A tyrosine ends the chain of the target, a DUF2262 domain-containing protein from Lachnospiraceae, and its ring lies beside the first helix of a 64-residue minibinder. The binder's first two helices rest largely on the target's strands, while the third also reaches a helical region.

Target sequence: MKREELLYICGGKEWHSNDDNICFTGNVYGKEINFDFSGYREEELLSYLGDLLERIINDIERLDKEARGIIKEQHKNEDVDILELSDIIFDKSGCYNMFALGYRVGETQAGELYLLIKFDENLLADSDIVYEVY

Starting binder: VSRRGRKYSAAERAEIRREKRDEIQREAAEFLKREFPGDRELTDEEALRLGVISVLRRRKRERQ

Modelled complex:
């Protein structure tokens, strides 16, 4: 798969890369989504993740709904429907299994809070929510 | 705005994740524990979860 084909699938415009990271903003599911591929070189991304990304984009509505369901189950009395998908993150270390969907929660005194829902290569969600602050 | 008065881009967040994630998360949990004082010591995960709840309730009030 070529770079321009991947960007087309993701609705992306600008490709940013350095030695250990590739990122760009795409337009998917009527939303501006930040894609991050930590630890991947461009040739690895294009050779190994292209088909997976296409499957993710084609199924994104279901993945988003499943991720929100997990968040809602663990925050039952809270209005979690206001959260919006903002990030799709791959980390070659496997710390997010195969990939994660990221949701911005908002600002705290400790920084910006995000929720991440991890998925495996079969697009199956892990119910263990990752909490990150920036 | 974050604790330093700035918001990080997606690319900056990616760099932070790779370089300092564990340290940053531990520091954030320590700050959040101070926001929820009580007789019982919170775990890092409990503090982060309460932080999420607090923000969601604030956003709900602001929307109304």
């Amino acid at each position: 798969m070529k770079r321009e084909e991947l960007l087309y699938i993701c609705g992306g415009k600008e490709w940013h890369s350095n030695d250990d990271n590739i990122c760009f903003t795409g337009n998917v599911y009527g939303k501006e989504i930040n894609f991050d591929f930590s630890g991947y070189r461009e040739e690895e991304l294009l050779s190994y993740l292209g088909d997976l990304l296409e499957r993710i984009i084609n199924d994104i509505e279901r993945l988003d709904k499943e991720a929100r369901g997990i968040i809602k189950e663990q925050h039952k009395n809270e209005d979690v429907d206001i959260l919006e998908l903002s990030d799709i993150i791959f980390d070659k270390s496997g710390c997010y299994n195969m990939f994660a969907l990221g949701y911005r929660v908002g600002e705290t005194q400790a920084g910006e809070l995000y929720l991440l829902i991890k998925f495996d290569e079969n697009l199956l969600a892990d119910s263990d929510i990752v909490y990150e602050v920036y | 705005v974050s604790r330093r008065g700035r918001k990080y881009s997606a690319a900056e967040r990616a760099e932070i994740r790779r370089e300092k994630r564990d340290e940053i998360q531990r520091e954030a949990a320590e700050f959040l524990k101070r926001e929820f004082p009580g007789d019982r010591e919170l775990t890092d995960e409990e503090a982060l979860r309460l932080g999420v709840i607090s923000v969601l309730r604030r956003r709900k009030r602001e929307r109304q």

Computation, rather than measurement, supplies every structure here and every verdict on whether binding improves, weakens or holds steady. Each trial mutates the template, the best design so far, and is compared with it. Mutated residues belong to the binder, and the partners they touch belong to the target.

Trial 1 is R18A+E35N. Arg18, in helix 1, hydrogen-bonds to Asn21 and lies against Ser38; Glu35, in helix 2, grazes Gln109. The pair is predicted to be neutral, and the template stays. Ala18 still touches Asn21, and Asn35 hydrogen-bonds to Gln109. Either the arginine contributes little or the new bond offsets its loss.

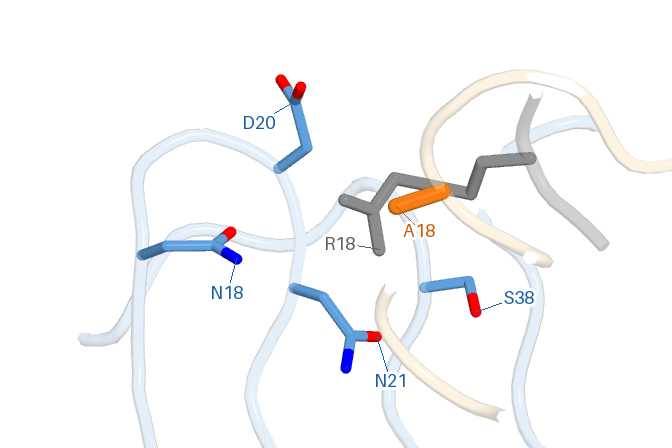
R18A near target Asp20, Asn21 and Ser38, with the old side chain gray, the new one orange and target residues blue. The close-ups each come from a single predicted structure, whose polar contacts are dashed; the text follows the consensus of the predictions, so the two can differ.

Trial 2 combines Y8M+R49V+I53F+R63Q. Loop residue Tyr8 rests on the terminal tyrosine, Tyr134. In helix 3, Arg49 hydrogen-bonds to Tyr131 and the Gln74 backbone, Ile53 touches Glu78, and Arg63 forms a salt bridge with Asp79. Predicted affinity falls steeply. No reliable pose emerges; removing polar anchors may be responsible, but no single mutation can be blamed.

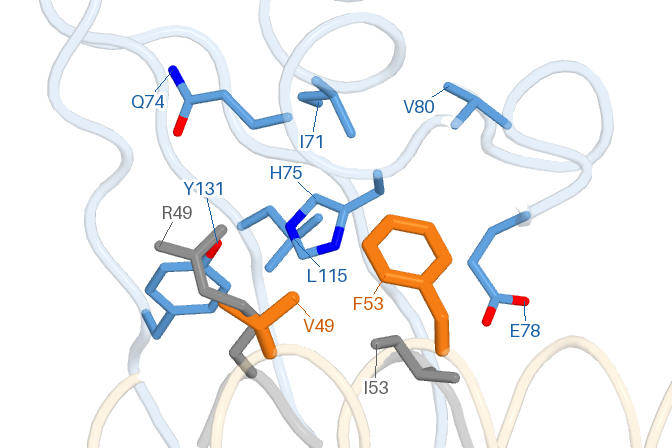
I53F and R49V among target Gln74, His75, Glu78 and Tyr131.

Trial 3 makes R13Y+E35L+R49W+I53N, revisiting Glu35, Arg49 and Ile53. Arg13, in helix 1, pairs with Asp87 and hydrogen-bonds to Tyr114. The variant ranks far lower and cannot be placed with confidence. Aromatic rings lack arginine's charge and flexibility, so either arginine replacement could be costly.

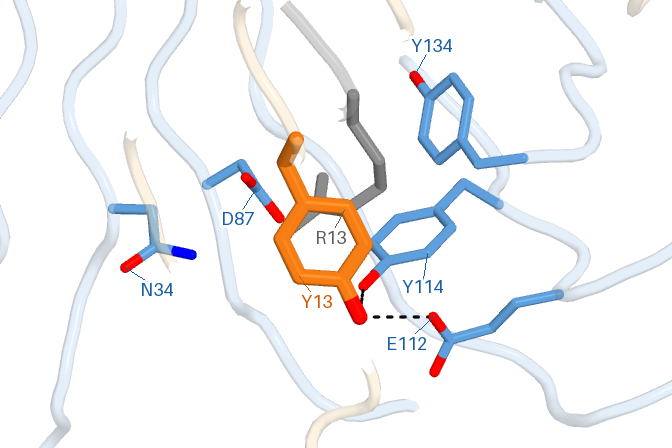
R13Y beside target Asp87, Tyr114 and Tyr134.

Trial 4 is I24H+I53N. Ile24, in helix 2, only brushes Val133, while Ile53 lies against Glu78. This design ranks higher and becomes the template. His24 hydrogen-bonds to the Val133 backbone and meets Tyr134; Asn53 hydrogen-bonds to His75 while still touching Glu78. Both plausibly satisfy polar groups that isoleucine cannot. I53N alone is therefore unlikely to explain trial 3.

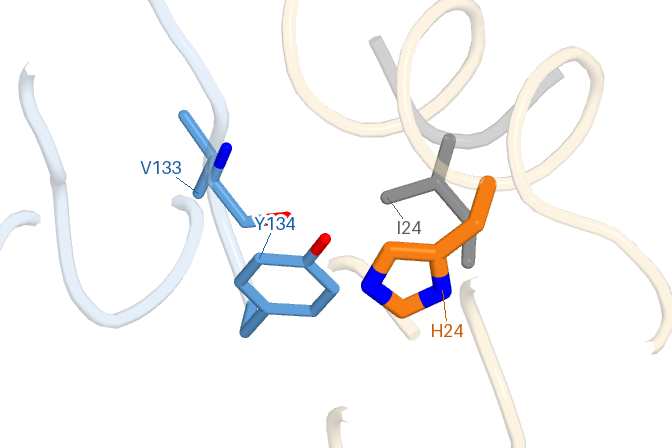
I24H next to target Val133 and Tyr134.

Trial 5 alters helix 3 with L48V+R49Q+V52L+K60A. Leu48 rests on Tyr131, Arg49 on His75 and Tyr131, and Lys60 scarcely reaches Asp79. Val52 nestles among His75, Val105, Leu113, Leu115 and Tyr131. The set is predicted to be strongly deleterious, with no dependable pose. Leucine may crowd the space around position 52, though Arg49 is also missing, as in both earlier large declines.

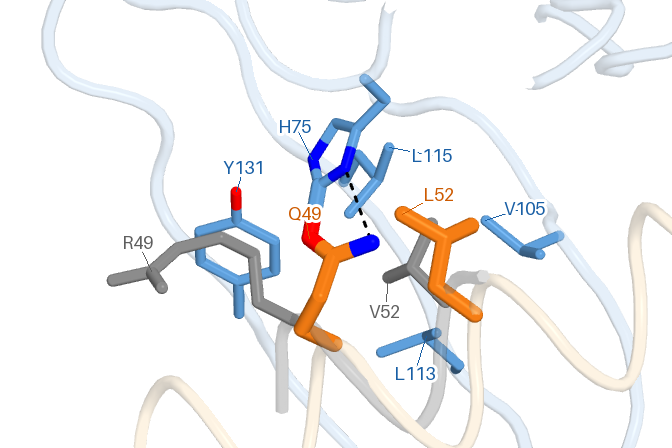
V52L and R49Q with target His75, Val105, Leu113, Leu115 and Tyr131.

Trial 6 introduces I16L+Q25F. Ile16, in helix 1, touches Tyr134; Gln25, in helix 2, lies along Glu132 and hydrogen-bonds to the Val133 backbone. Predicted affinity falls. Leu16 keeps its contact and Phe25 spreads over Glu132, Val133 and Tyr134, but the hydrogen bond disappears. The binder's Arg21 also loses its partners, Asp91 and Cys95. Extra nonpolar contact apparently does not repay these losses.

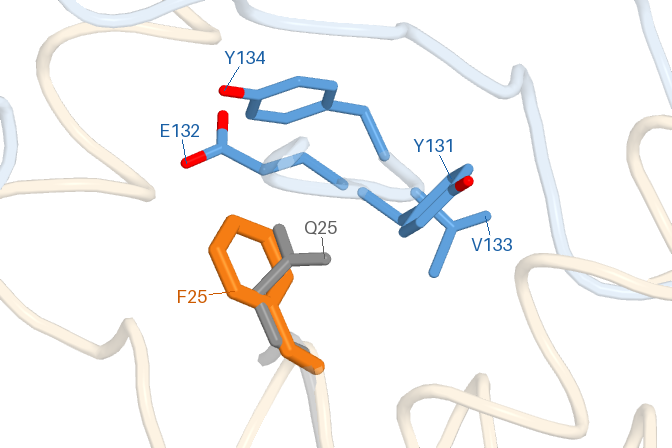
Q25F along the target's Tyr131 to Tyr134.

Trial 7 is V52Y+L56I. Val52 occupies the niche just described, and Leu56, a turn further along, contacts Glu78, Ile82, Leu83 and Val105. The variant ranks far below the template, and its placement is uncertain. Tyrosine is probably too large here, although isoleucine's different branching may also spoil the fit.

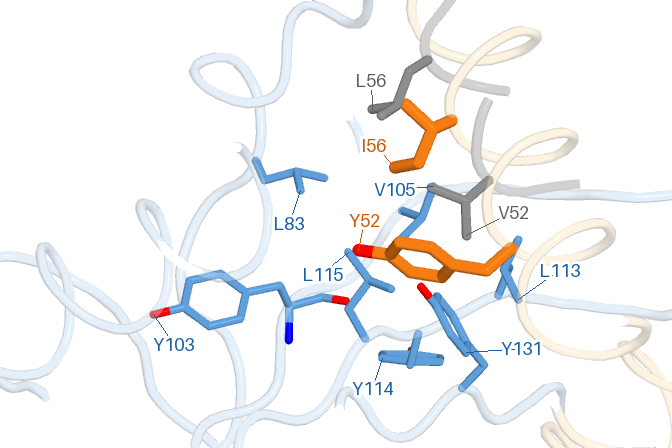
V52Y and L56I, laid onto the earlier design's pose, near target Leu83, Val105, Leu113 and Tyr131.

Trial 8 makes K7R+R18T+L32F+L48F. Loop residue Lys7 touches Glu112 near the like-charged Arg104, and Arg18 now pairs with Asp20. Leu32, in helix 2, meets Thr108 and Ala110; Leu48 meets Tyr131. Predicted affinity is essentially unchanged, so the template stays. Arg7 gains a salt bridge to Glu112 but remains near Arg104, while Thr18 gives up the bridge to Asp20. Phe32 trades Ala110 for Val133, and Phe48 adds Leu113 and Val133. Gains and losses may cancel.

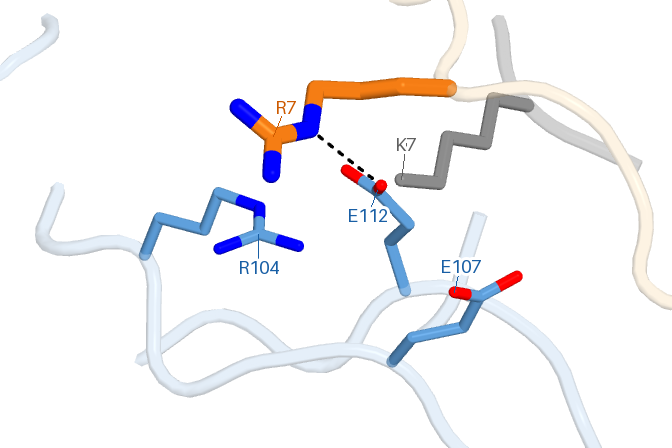
K7R near target Arg104, Glu107 and Glu112.

Trial 9 is H24R+E35L. His24 holds the Val133 backbone and touches Tyr134, while Glu35 grazes Gln109. The design ranks lower. Neither new side chain maintains contact with the target. Since Glu35 was barely engaged, losing the histidine is the likelier cause.

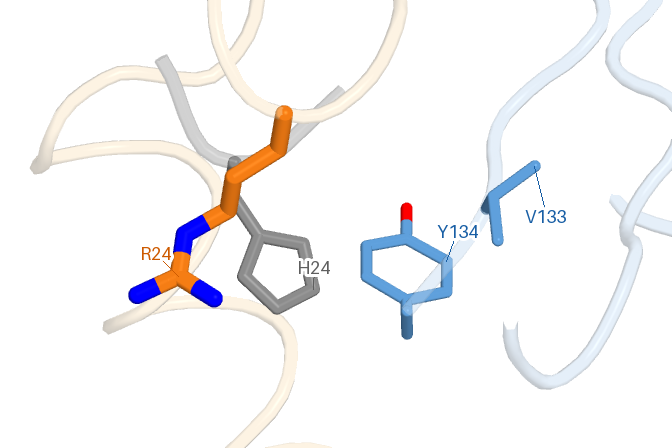
H24R beside target Val133 and Tyr134.

Trial 10 combines K7F+A11E+A14S+N53A. Lys7 sits by Glu112 and Arg104, and Asn53 hydrogen-bonds to His75. In helix 1, Ala11 barely reaches Cys23, and Ala14 skims Asn21, Asp36 and Ser38. Predicted affinity rises, and all four mutations enter the template. Phe7 lies against Glu107 and Glu112 without the charge repulsion, Glu11 reaches His16 and Cys23, and Ser14 hydrogen-bonds to Asn21 and Asp36. Any of these may help. Ala53 touches only Glu78, so the bond to His75 seems dispensable.

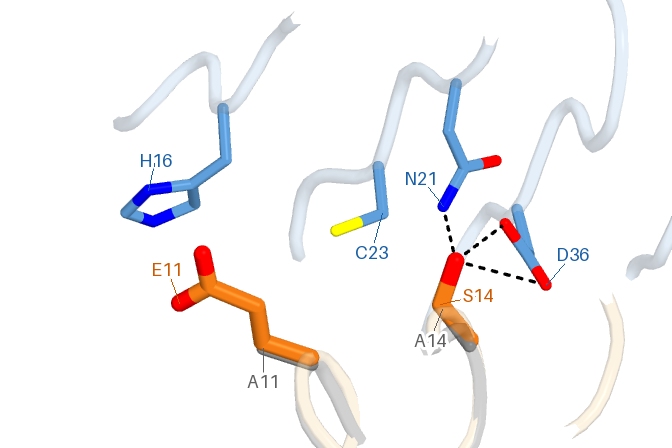
A14S and A11E facing target His16, Asn21, Cys23 and Asp36.

Trial 11 changes helix 2 with R21H+A28M. Arg21 pairs with Asp91 and rests on Cys95, while Ala28 touches Val133. The mutations are predicted to be strongly deleterious. His21 hydrogen-bonds to Glu132 instead, Met28 finds no new partner, and binder residues 7, 11 and 14 shed contacts. The lost salt bridge and methionine's bulk may together unsettle the binder.

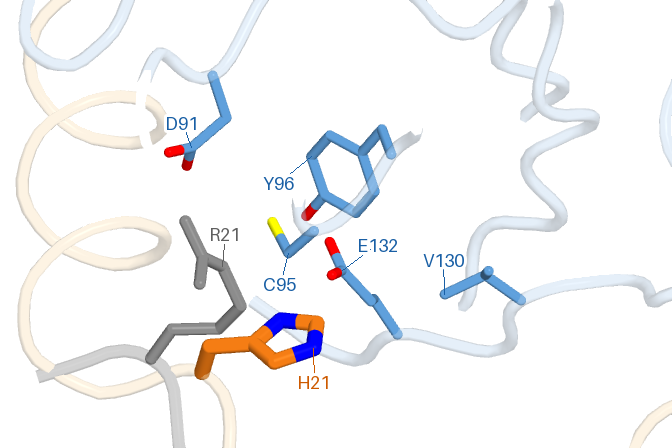
R21H near target Asp91, Cys95 and Glu132.

Trial 12 is R21V+F31L. Arg21 has the same partners, and Phe31, further along helix 2, covers Gln109 and Ala110. The variant ranks lower. Val21 loses touch with the target, and Leu31 retains only Ala110. Both replacements of Arg21 thus forfeit Asp91, suggesting that length and charge matter, though neither is tested alone.

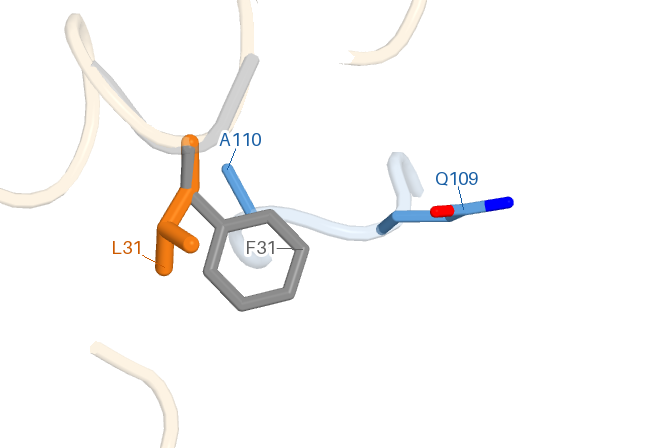
F31L against target Gln109 and Ala110.

Trial 13 makes R17I+V52T. Arg17, in helix 1, forms salt bridges with Asp36 and Glu132, lies on Ile89 and hydrogen-bonds to Tyr134. Val52 contacts His75, Leu113 and Tyr131. Predicted affinity drops. Ile17 keeps only nonpolar contact with Tyr134, and Thr52 sits against His75, Val105 and Leu115. Acidic residues left unpaired and a hydroxyl in a largely hydrophobic niche are both plausible costs.

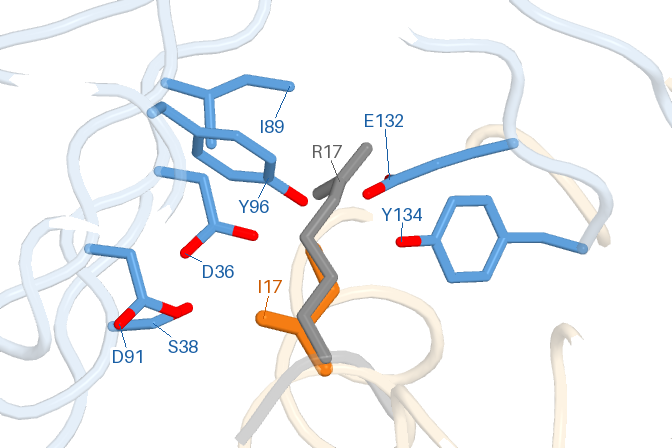
R17I among target Asp36, Ile89, Glu132 and Tyr134.

Trial 14 is R4H+R18M+H24N+L48I. Loop residue Arg4 has no lasting partner, Arg18 pairs with Asp20, His24 bonds to the Val133 backbone, and Leu48 rests on Tyr131. The design ranks much lower. His4 stays free, Met18 touches Asp20, Ser38 and Gly39, and Ile48 keeps Tyr131, but Asn24 hardly reaches the target. The binder's Arg49 also leaves His75. Since Arg18 was replaced in two neutral trials, suspicion falls more on positions 24 and 48.

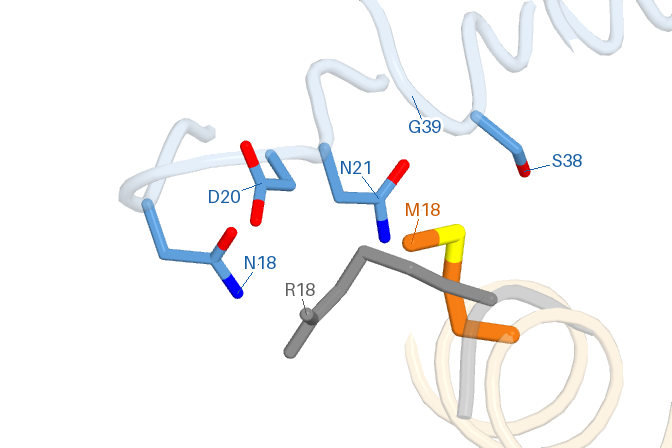
R18M near target Asp20, Asn21, Ser38 and Gly39.

Trial 15 introduces P37A+S54A+K60R. Pro37 in helix 2, and Ser54 and Lys60 in helix 3, make no sustained contact with the target. The set is predicted to be beneficial and is carried forward. The new residues stay clear of the target too, so contacts do not explain the gain. Alanine favors helices more than proline or serine does and may steady the fold.

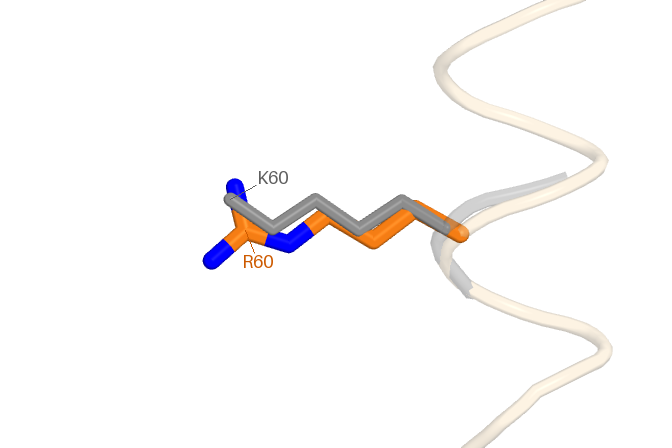
K60R, with no target residue close enough to be drawn.

Trial 16 is E35D+R58F. Glu35 now rests on Gln109, and Arg58, in helix 3, hydrogen-bonds to the Glu107 backbone. Predicted affinity falls. Asp35 gains a hydrogen bond to Gln109, but Phe58 finds no partner. Position 35 made such a bond without net benefit in trial 1, and here it apparently cannot offset losing the arginine.

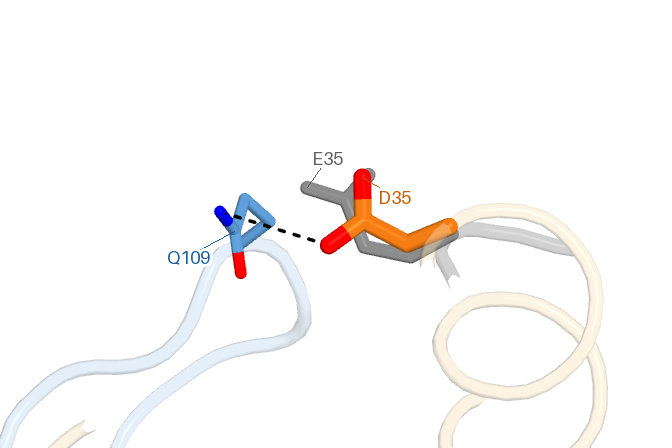
E35D beside target Gln109.

The best design is the template from trial 15. It carries K7F+A11E+A14S+I24H+P37A+I53A+S54A+K60R, ranks far above the starting binder and has a confidently modelled interface.

Final binder: VSRRGRFYSAEERSEIRREKRDEHQREAAEFLKREFAGDRELTDEEALRLGVAAVLRRRRRERQ

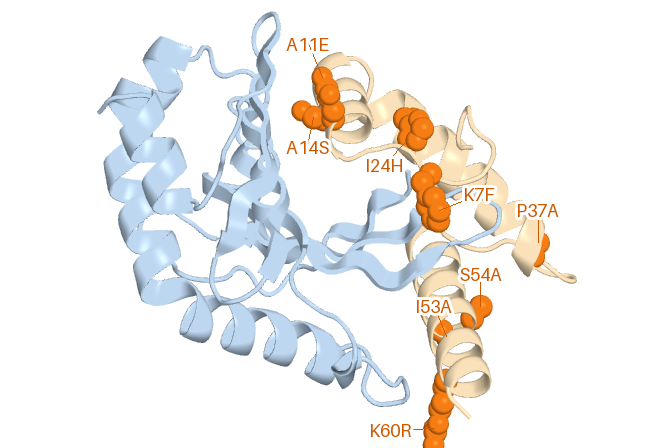
The final complex, with the target pale blue, the binder pale orange and side chains that differ from the start as orange spheres.

The predictions favor a binder that meets this target's acidic strands with long, positive side chains: Arg13 for Asp87, Arg17 for Asp36 and Arg21 for Asp91. They also favor hydrogen bonds to the target's backbone, from His24 and Gln25 to Val133, Arg49 to Gln74, and Arg58 to Glu107. Binder positions 8, 13, 16, 17 and 24 surround the terminal Tyr134. In helix 3, a compact, nonpolar Val52 suits the niche by Leu113 and Tyr131, with Leu56 alongside on Ile82 and Val105.

A small hydroxyl at binder position 14, an uncharged ring at 7, glutamate at 11 and helix-favoring residues away from the interface all accompany predicted gains, while positions 18 and 53 appear more permissive. The changes to avoid are enlarging Val52, displacing His24, and exchanging the anchoring arginines or Gln25 for residues unable to make their polar contacts. Because every trial combines mutations, these preferences remain inferences from groups of changes.